# Changing a minibinder against a carboxymuconolactone decarboxylase-like protein

The target was a carboxymuconolactone decarboxylase-like domain-containing protein from Pseudomonadota.

Target sequence: MTSRIIFAEIPKGLMSSMIASEGYINKLSFDYKLLELIRVRVSYINQCAYCIDMHIKEALAAGEDIQRLYSVTDWRDTGYYTDLERACLAWAEYITQPNSAEHDEQSLFENLLAFYDKQSIANLSFVVIQINAWNRLMKSCAIEPGSYRVGQH

Starting binder sequence: GEELDALGKTEAEREADFLDVTREALAEVRAGPHSLKFILNAALPYFSERGLQPEVVAEIKEVLAQ

A model of the two together, with the target as the first chain:
């Protein structure tokens, strides 16, 4: 099956803007495994098969535990995640679907303040926004999953 | 004339644009672990299967292999 829009057909200005945002995120001090955990969770919410495939592979290559990856959709009901990770995952769900469910935004924000200052929370929110943008772009292009190959370290 | 896309670009111009995107991704990925590797994974078969940009193809392979 072929993609609806292949990567080479995505306009340069669009891709350059997305790449610049990833460049900013890459310079932040967030733990890379945390970022990939968030990205996998958000990719499941948005049902982006390509994104799920590639972020799981990248997380595993970075040393993540596969059980934590396949369980992340049910993170509330398991003991595999730290309080910091739980706060980030709840925030990621809120940012992704802010009008869905019964989010207590102030409580979610307060939980993050236990670990991060306001500037870091804004940057974390941008990480979540950016993965949502990628998920929606890749899904709208119908990018075919399964072909992604991680470079080895 | 040559067939144009919705942005008024020829196939050669679209290939050049994707080369620029690929180089931007290469610059970011060289700085360390990075989620932009998927652009390189897409660029590699695109250029190699078309017989285009052999030096860039070699750079992508080097970066992905570390």

All structures and binding outcomes here were predicted by computation rather than measured.

## Pro33Asn + Lys37Arg + Asn41Gln

With Pro33Asn + Lys37Arg + Asn41Gln, the binder ranked above the starting design in predicted binding. In a binder loop, Pro33 had rested on target Tyr32, whereas Asn33 hydrogen-bonded to the backbone of target Glu22 and lay against Asn26. Binder His34 lost its contacts with that pair.

In the binder's second helix, Lys37 had only grazed target Glu58 and Tyr148, but the longer Arg37 formed a salt bridge with Glu58. Gln41 kept asparagine's contact with target Tyr148 and hydrogen bond to the Arg149 backbone, and added packing on Arg149. Any of the changes could have helped, and this candidate became the working design.

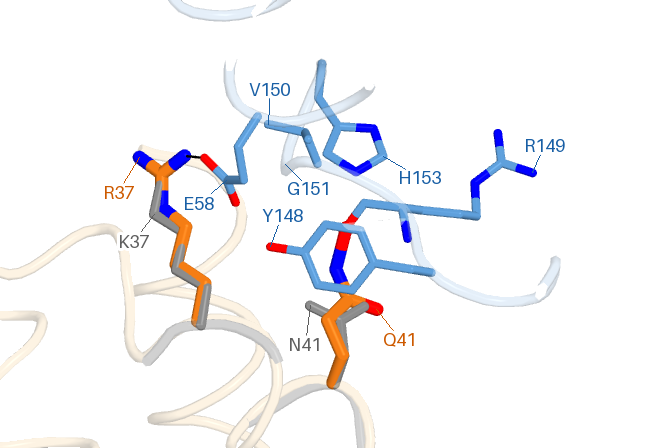
Asn41Gln and Lys37Arg near target Glu58, Tyr148 and Arg149, with old side chains gray, new ones orange and target residues blue. Only one of the repeated predictions is pictured each time, with dashes for its possible hydrogen bonds; some don't hold up in repeat predictions, and the text doesn't count them.

## Asp17Val + Glu28Ala

The Asp17Val + Glu28Ala candidate looked, in prediction, like a far worse binder than the working design. In the first helix, Val17 still touched target Lys12 but lacked the charge for aspartate's salt bridge. Glu28 had merely brushed target Ile19 and Gly23, and alanine brushed only Ile19. Binder Arg37 also lost its salt bridge. The lost charge pairs may have outweighed contacts gained elsewhere.

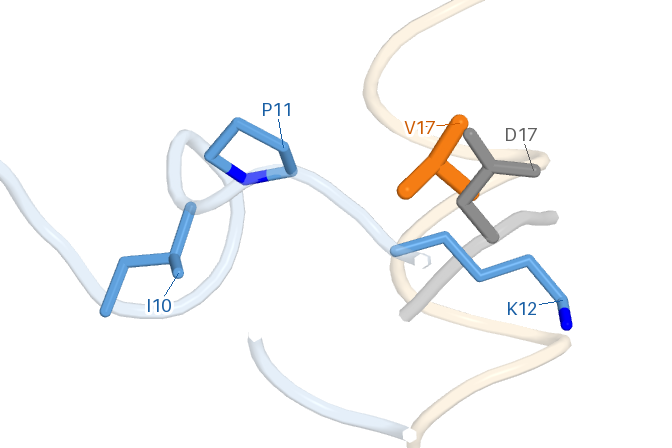
Asp17Val beside target Ile10, Pro11 and Lys12.

## Glu2Asp + Glu15Asp + Pro45Thr

Glu2Asp + Glu15Asp + Pro45Thr raised the predicted affinity relative to the working design. None of these positions held a steady target contact before or after, so contacts did not explain the gain. Removing a proline from the second helix might have eased its folding, but that change was not isolated. All three were carried forward.

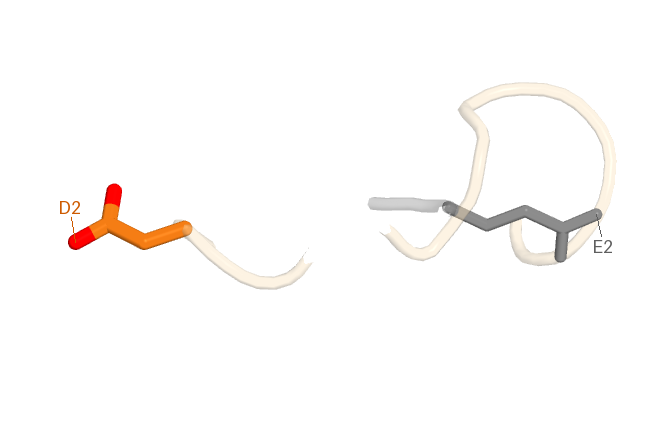
Glu2Asp, with the old binder laid onto the new pose and no target residue near enough to draw.

## Leu7Asp + Glu11Ala + Phe38Lys

With Leu7Asp + Glu11Ala + Phe38Lys, the binder was predicted to rank below the working design. Binder positions 7 and 11 made no lasting target contact either way. Phe38, in the second helix, had nestled among target Phe7, Tyr50, Met54, Trp134 and Tyr148. Lysine reached the same residues, but burying a charge in this aromatic, largely nonpolar pocket was probably costly.

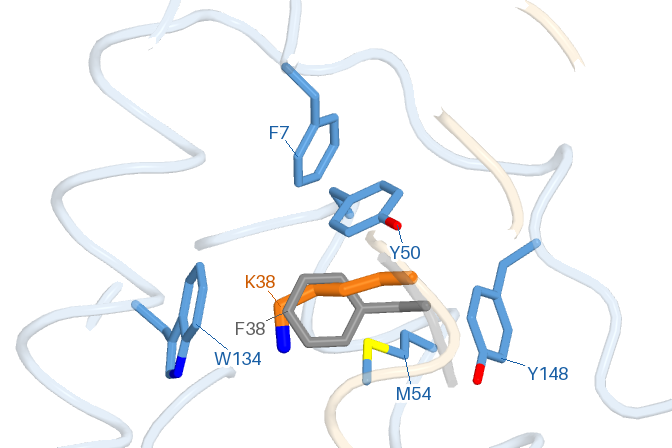
Phe38Lys among target Phe7, Tyr50, Met54, Trp134 and Tyr148.

## Ala25Tyr + Leu36Tyr + Tyr46Met

As modelled, Ala25Tyr + Leu36Tyr + Tyr46Met looked like a much poorer binder than the working design. It could not be placed reliably, leaving its contacts unknown. Previously, Ala25 had skimmed target Ile19, Leu36 had lain against Ile19 and Glu22, and Tyr46 had covered Ile6 and Ala8. Two bulky tyrosines near target Ile19 may have crowded the interface.

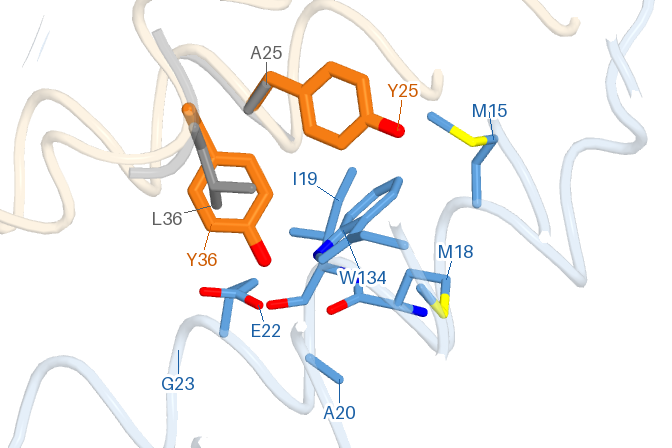
Ala25Tyr and Leu36Tyr laid onto the earlier pose, near target Met15, Ile19 and Glu22.

## Glu28Ala + Phe38Tyr + Leu64Ala

For Glu28Ala + Phe38Tyr + Leu64Ala, computed affinity fell far below that of the working design. Tyr38 kept phenylalanine's pocket partners, and Ala28 lost glutamate's faint contacts. In the third helix, Ala64 exchanged a light touch on target Gly151 for a backbone-to-backbone hydrogen bond with Gln152. These contacts did not explain so large a drop, though the pocket may have tolerated the added hydroxyl poorly.

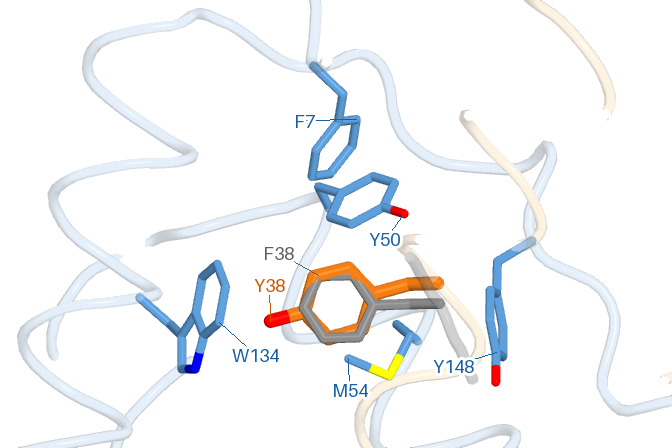
Phe38Tyr surrounded by target Phe7, Tyr50, Met54, Trp134 and Tyr148.

## Leu36Ile + Gln41Trp + Leu64Ile

With Leu36Ile + Gln41Trp + Leu64Ile, the binder ranked alongside the working design in predicted binding. Ile36 kept target Glu22 but lost Ile19, Trp41 kept target Tyr148 but lost Arg149, and Ile64 no longer grazed target Gly151. Either those contacts mattered little or tryptophan's broad ring compensated. The changes were not kept.

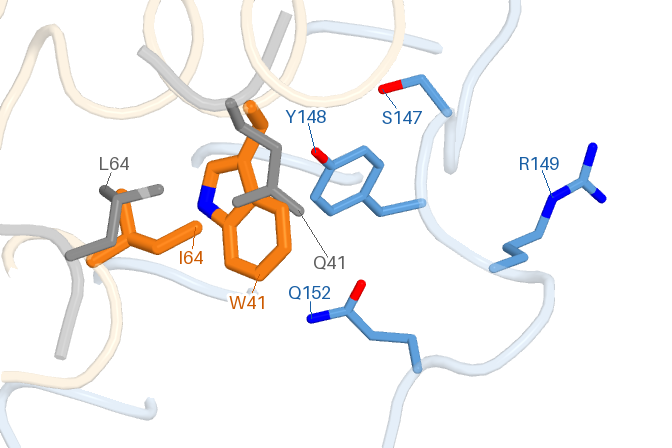
Gln41Trp and Leu64Ile near target Ser147, Tyr148, Arg149 and Gln152.

## Thr10Ser + Phe38Lys

The Thr10Ser + Phe38Lys candidate looked far weaker than the working design in the predictions, and no dependable bound arrangement emerged. Binder Thr10 lay in a loop without steady target contact, so replacing the pocket's phenylalanine with a charged side chain was the likelier cause.

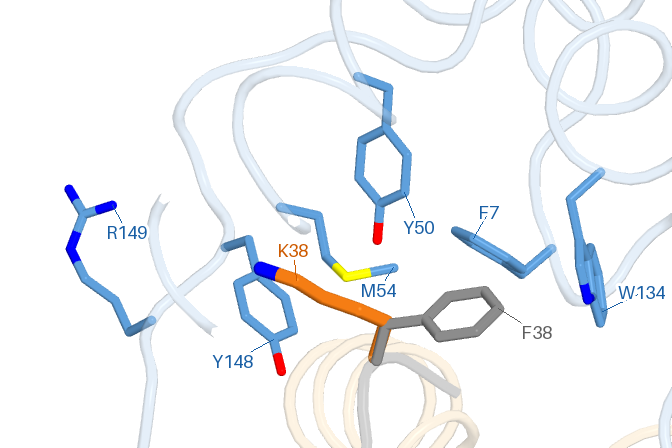
Phe38Lys laid onto the earlier pose, near target Phe7, Tyr50, Met54, Trp134 and Tyr148.

## Arg14Gln + His34Met + Leu36Glu

Arg14Gln + His34Met + Leu36Glu lowered the expected affinity relative to the working design. The binder sat differently, with position 14 grazing target Ile66 instead of Ala8. Met34 lost histidine's contact with target Tyr32, and Glu36 lost leucine's packing on target Ile19 and Glu22. Repulsion from Glu22 may have contributed to the move.

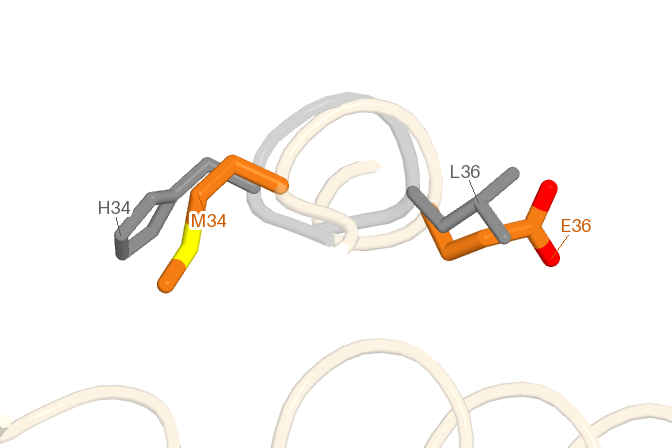
Leu36Glu and His34Met, with the old binder laid onto the new pose and no target residue close enough to show.

## Glu24Lys + Glu28Ala

With Glu24Lys + Glu28Ala, predicted binding ranked far below that of the working design. Glu24, in the first helix, had hydrogen-bonded to target Ser16 and packed against Ser16 and Ile19. Lysine, which cannot accept that bond, retained only Ile19. This loss was a plausible cause, but Ala28 again shed its faint contacts, and every candidate carrying it had fared much worse.

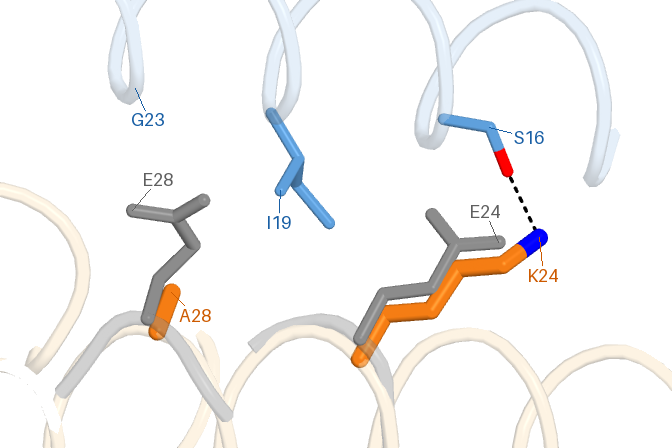
Glu24Lys and Glu28Ala opposite target Ser16, Ile19 and Gly23.

## Ser35Pro + Val56Ile

The Ser35Pro + Val56Ile candidate was modelled as a better binder than the working design. Ser35 had hydrogen-bonded to target Glu22, whereas Pro35 leaned on target Tyr32. Proline often suits the first turn of a helix, where this one sat, and packs well against aromatic rings. Position 56 had no steady target contact in either form.

The gain came even though binder His34 lost target Tyr32, Leu36 lost target Ile19, and Arg37 lost its salt bridge. Proline seemed the likelier contributor, though it was not tested alone. Both changes entered the working design.

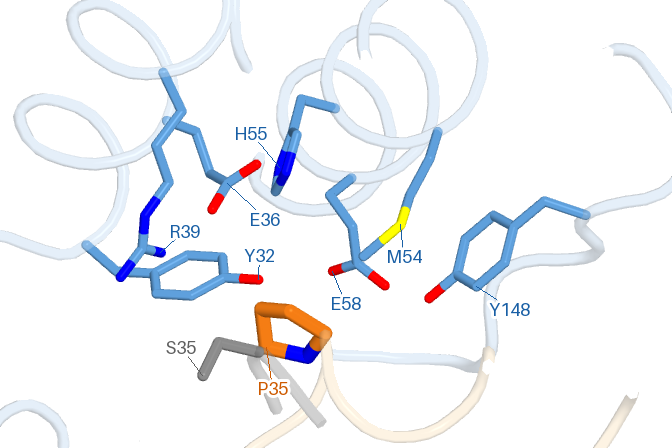
Ser35Pro with target Tyr32, Glu36, Arg39, Met54 and Glu58.

## Phe38Lys + Gln53Pro

Phe38Lys + Gln53Pro sharply lowered predicted affinity relative to the new working design, and the candidate's placement was uncertain. Binder Gln53 had occupied a loop with no steady target partner, while Phe38 by now also touched target Met138. Losing that nonpolar packing probably did the damage.

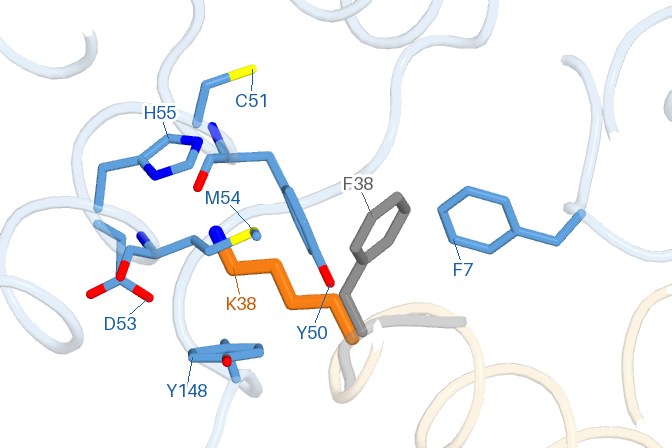
Phe38Lys laid onto the earlier pose, beside target Phe7, Tyr50, Met54 and Tyr148.

## Lys9Leu + Phe38Lys + Gln53Pro

With Lys9Leu + Phe38Lys + Gln53Pro, the binder was computed to rank far below the working design. Adding leucine at binder position 9, a loop site without lasting target contact, did not restore a trustworthy complex, presumably because the pocket mismatch remained.

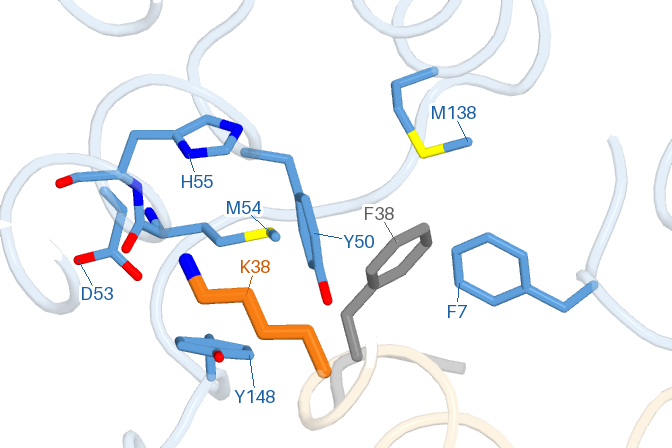
Phe38Lys laid onto the earlier pose, with target Phe7, Tyr50, Met54, Met138 and Tyr148.

## Glu13Gln + Phe38Lys

The Glu13Gln + Phe38Lys candidate looked, by prediction, like a far worse binder than the working design and could not be positioned with confidence. Glu13, in the first helix, had not engaged the target steadily. Lys38 had now fared badly with varied companions, strengthening the inference that it was responsible.

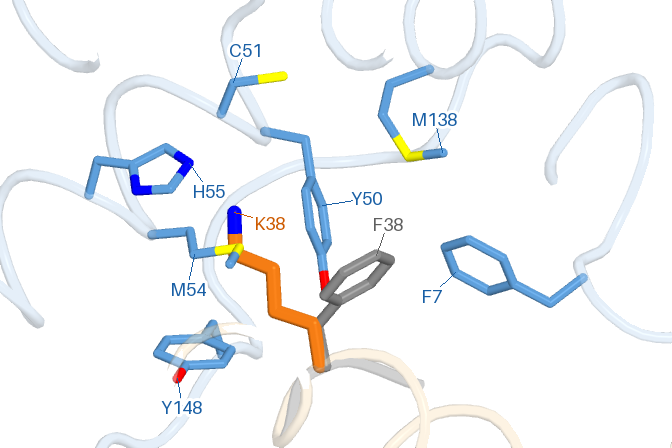
Phe38Lys laid onto the earlier pose, amid target Phe7, Tyr50, Met54, Met138 and Tyr148.

## Ala31Gln + Phe38Pro + Gln41Asn

For Ala31Gln + Phe38Pro + Gln41Asn, modelled affinity was much lower than for the working design. Gln31, like alanine, only skimmed target Asn26. Pro38 reached just Met54 and Tyr148 in the target pocket and may also have strained its own helix. The shorter Asn41 gave up target Tyr148 and Arg149 for a hydrogen bond to His153, against which binder His34 no longer packed.

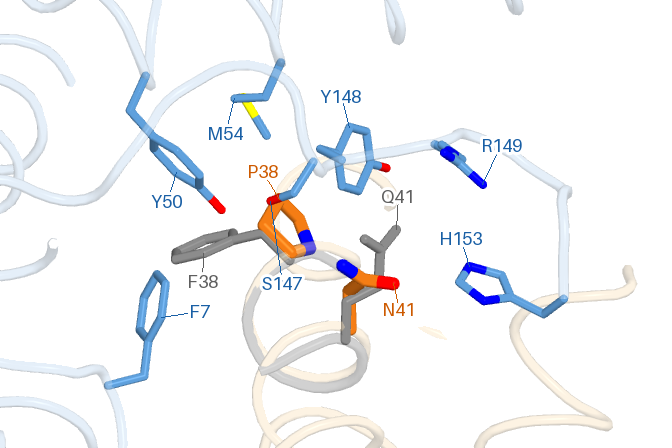
Phe38Pro and Gln41Asn near target Phe7, Met54, Tyr148, Arg149 and His153.

## Ala31Leu + Phe38Ile

With Ala31Leu + Phe38Ile, the binder ranked below the working design in predicted binding. Leu31 gained a backbone hydrogen bond to target Asn26. Ile38 retained target Phe7, Tyr50, Met54 and Tyr148 but fell short of Trp134 and Met138, suggesting that the pocket needed reach as well as nonpolar character.

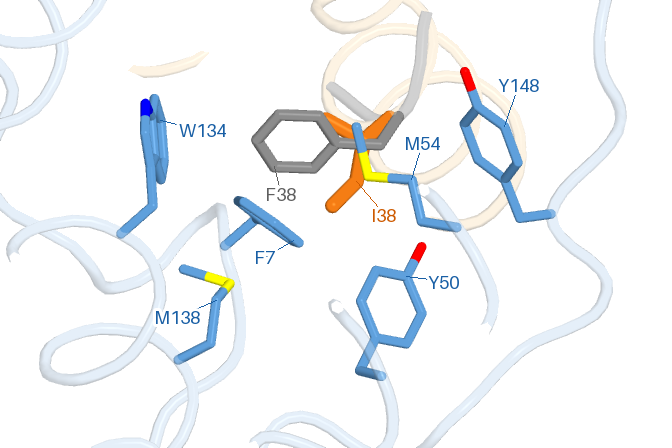
Phe38Ile among target Phe7, Tyr50, Met54, Trp134, Met138 and Tyr148.

## The resulting design

The best design combined Glu2Asp + Glu15Asp + Pro33Asn + Ser35Pro + Lys37Arg + Asn41Gln + Pro45Thr + Val56Ile. It was predicted to bind far better than the start, with a confidently modelled interface.

Final binder sequence: GDELDALGKTEAERDADFLDVTREALAEVRAGNHPLRFILQAALTYFSERGLQPEIVAEIKEVLAQ

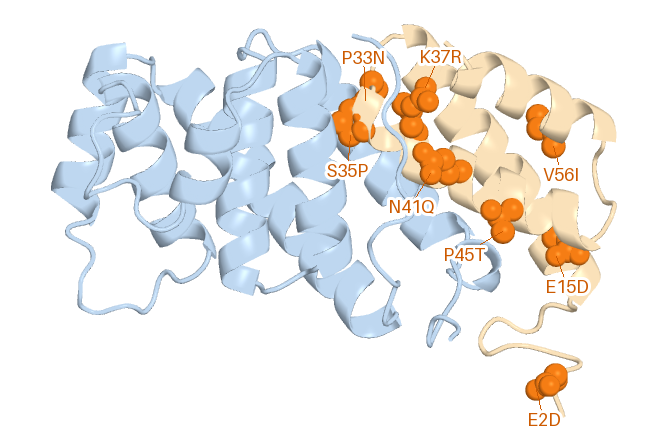
The final complex, with the target pale blue, the binder pale orange and side chains that differ from the start as orange spheres.

## What the predictions favored

Most consistently, the predictions favored phenylalanine at binder position 38, filling the target's pocket of aromatics and methionines. Every candidate with lysine, tyrosine, proline or isoleucine there fared worse, although each carried other changes.

Along the first helix, the favored design paired acidic Asp17 and Asp20 with target Lys12, and the hydrogen-bond acceptor Glu24 with target Ser16. Binder Phe18, Val21, Ile39, Ala42 and Tyr46 supplied largely nonpolar cover for target Ile6, Phe7, Ala8, Met15 and Ile19.

Around the pocket, the favored groups of changes supplied hydrogen bonds from Asn33 and Gln41 to the target backbone, Pro35 against target Tyr32, and a long Arg37 against target Tyr148 and Gly151. With less certainty about individual causes, the predictions argued against removing the acids at binder positions 17, 24 and 28, placing tyrosines at both 25 and 36, or setting a negative charge at 36 beside target Glu22.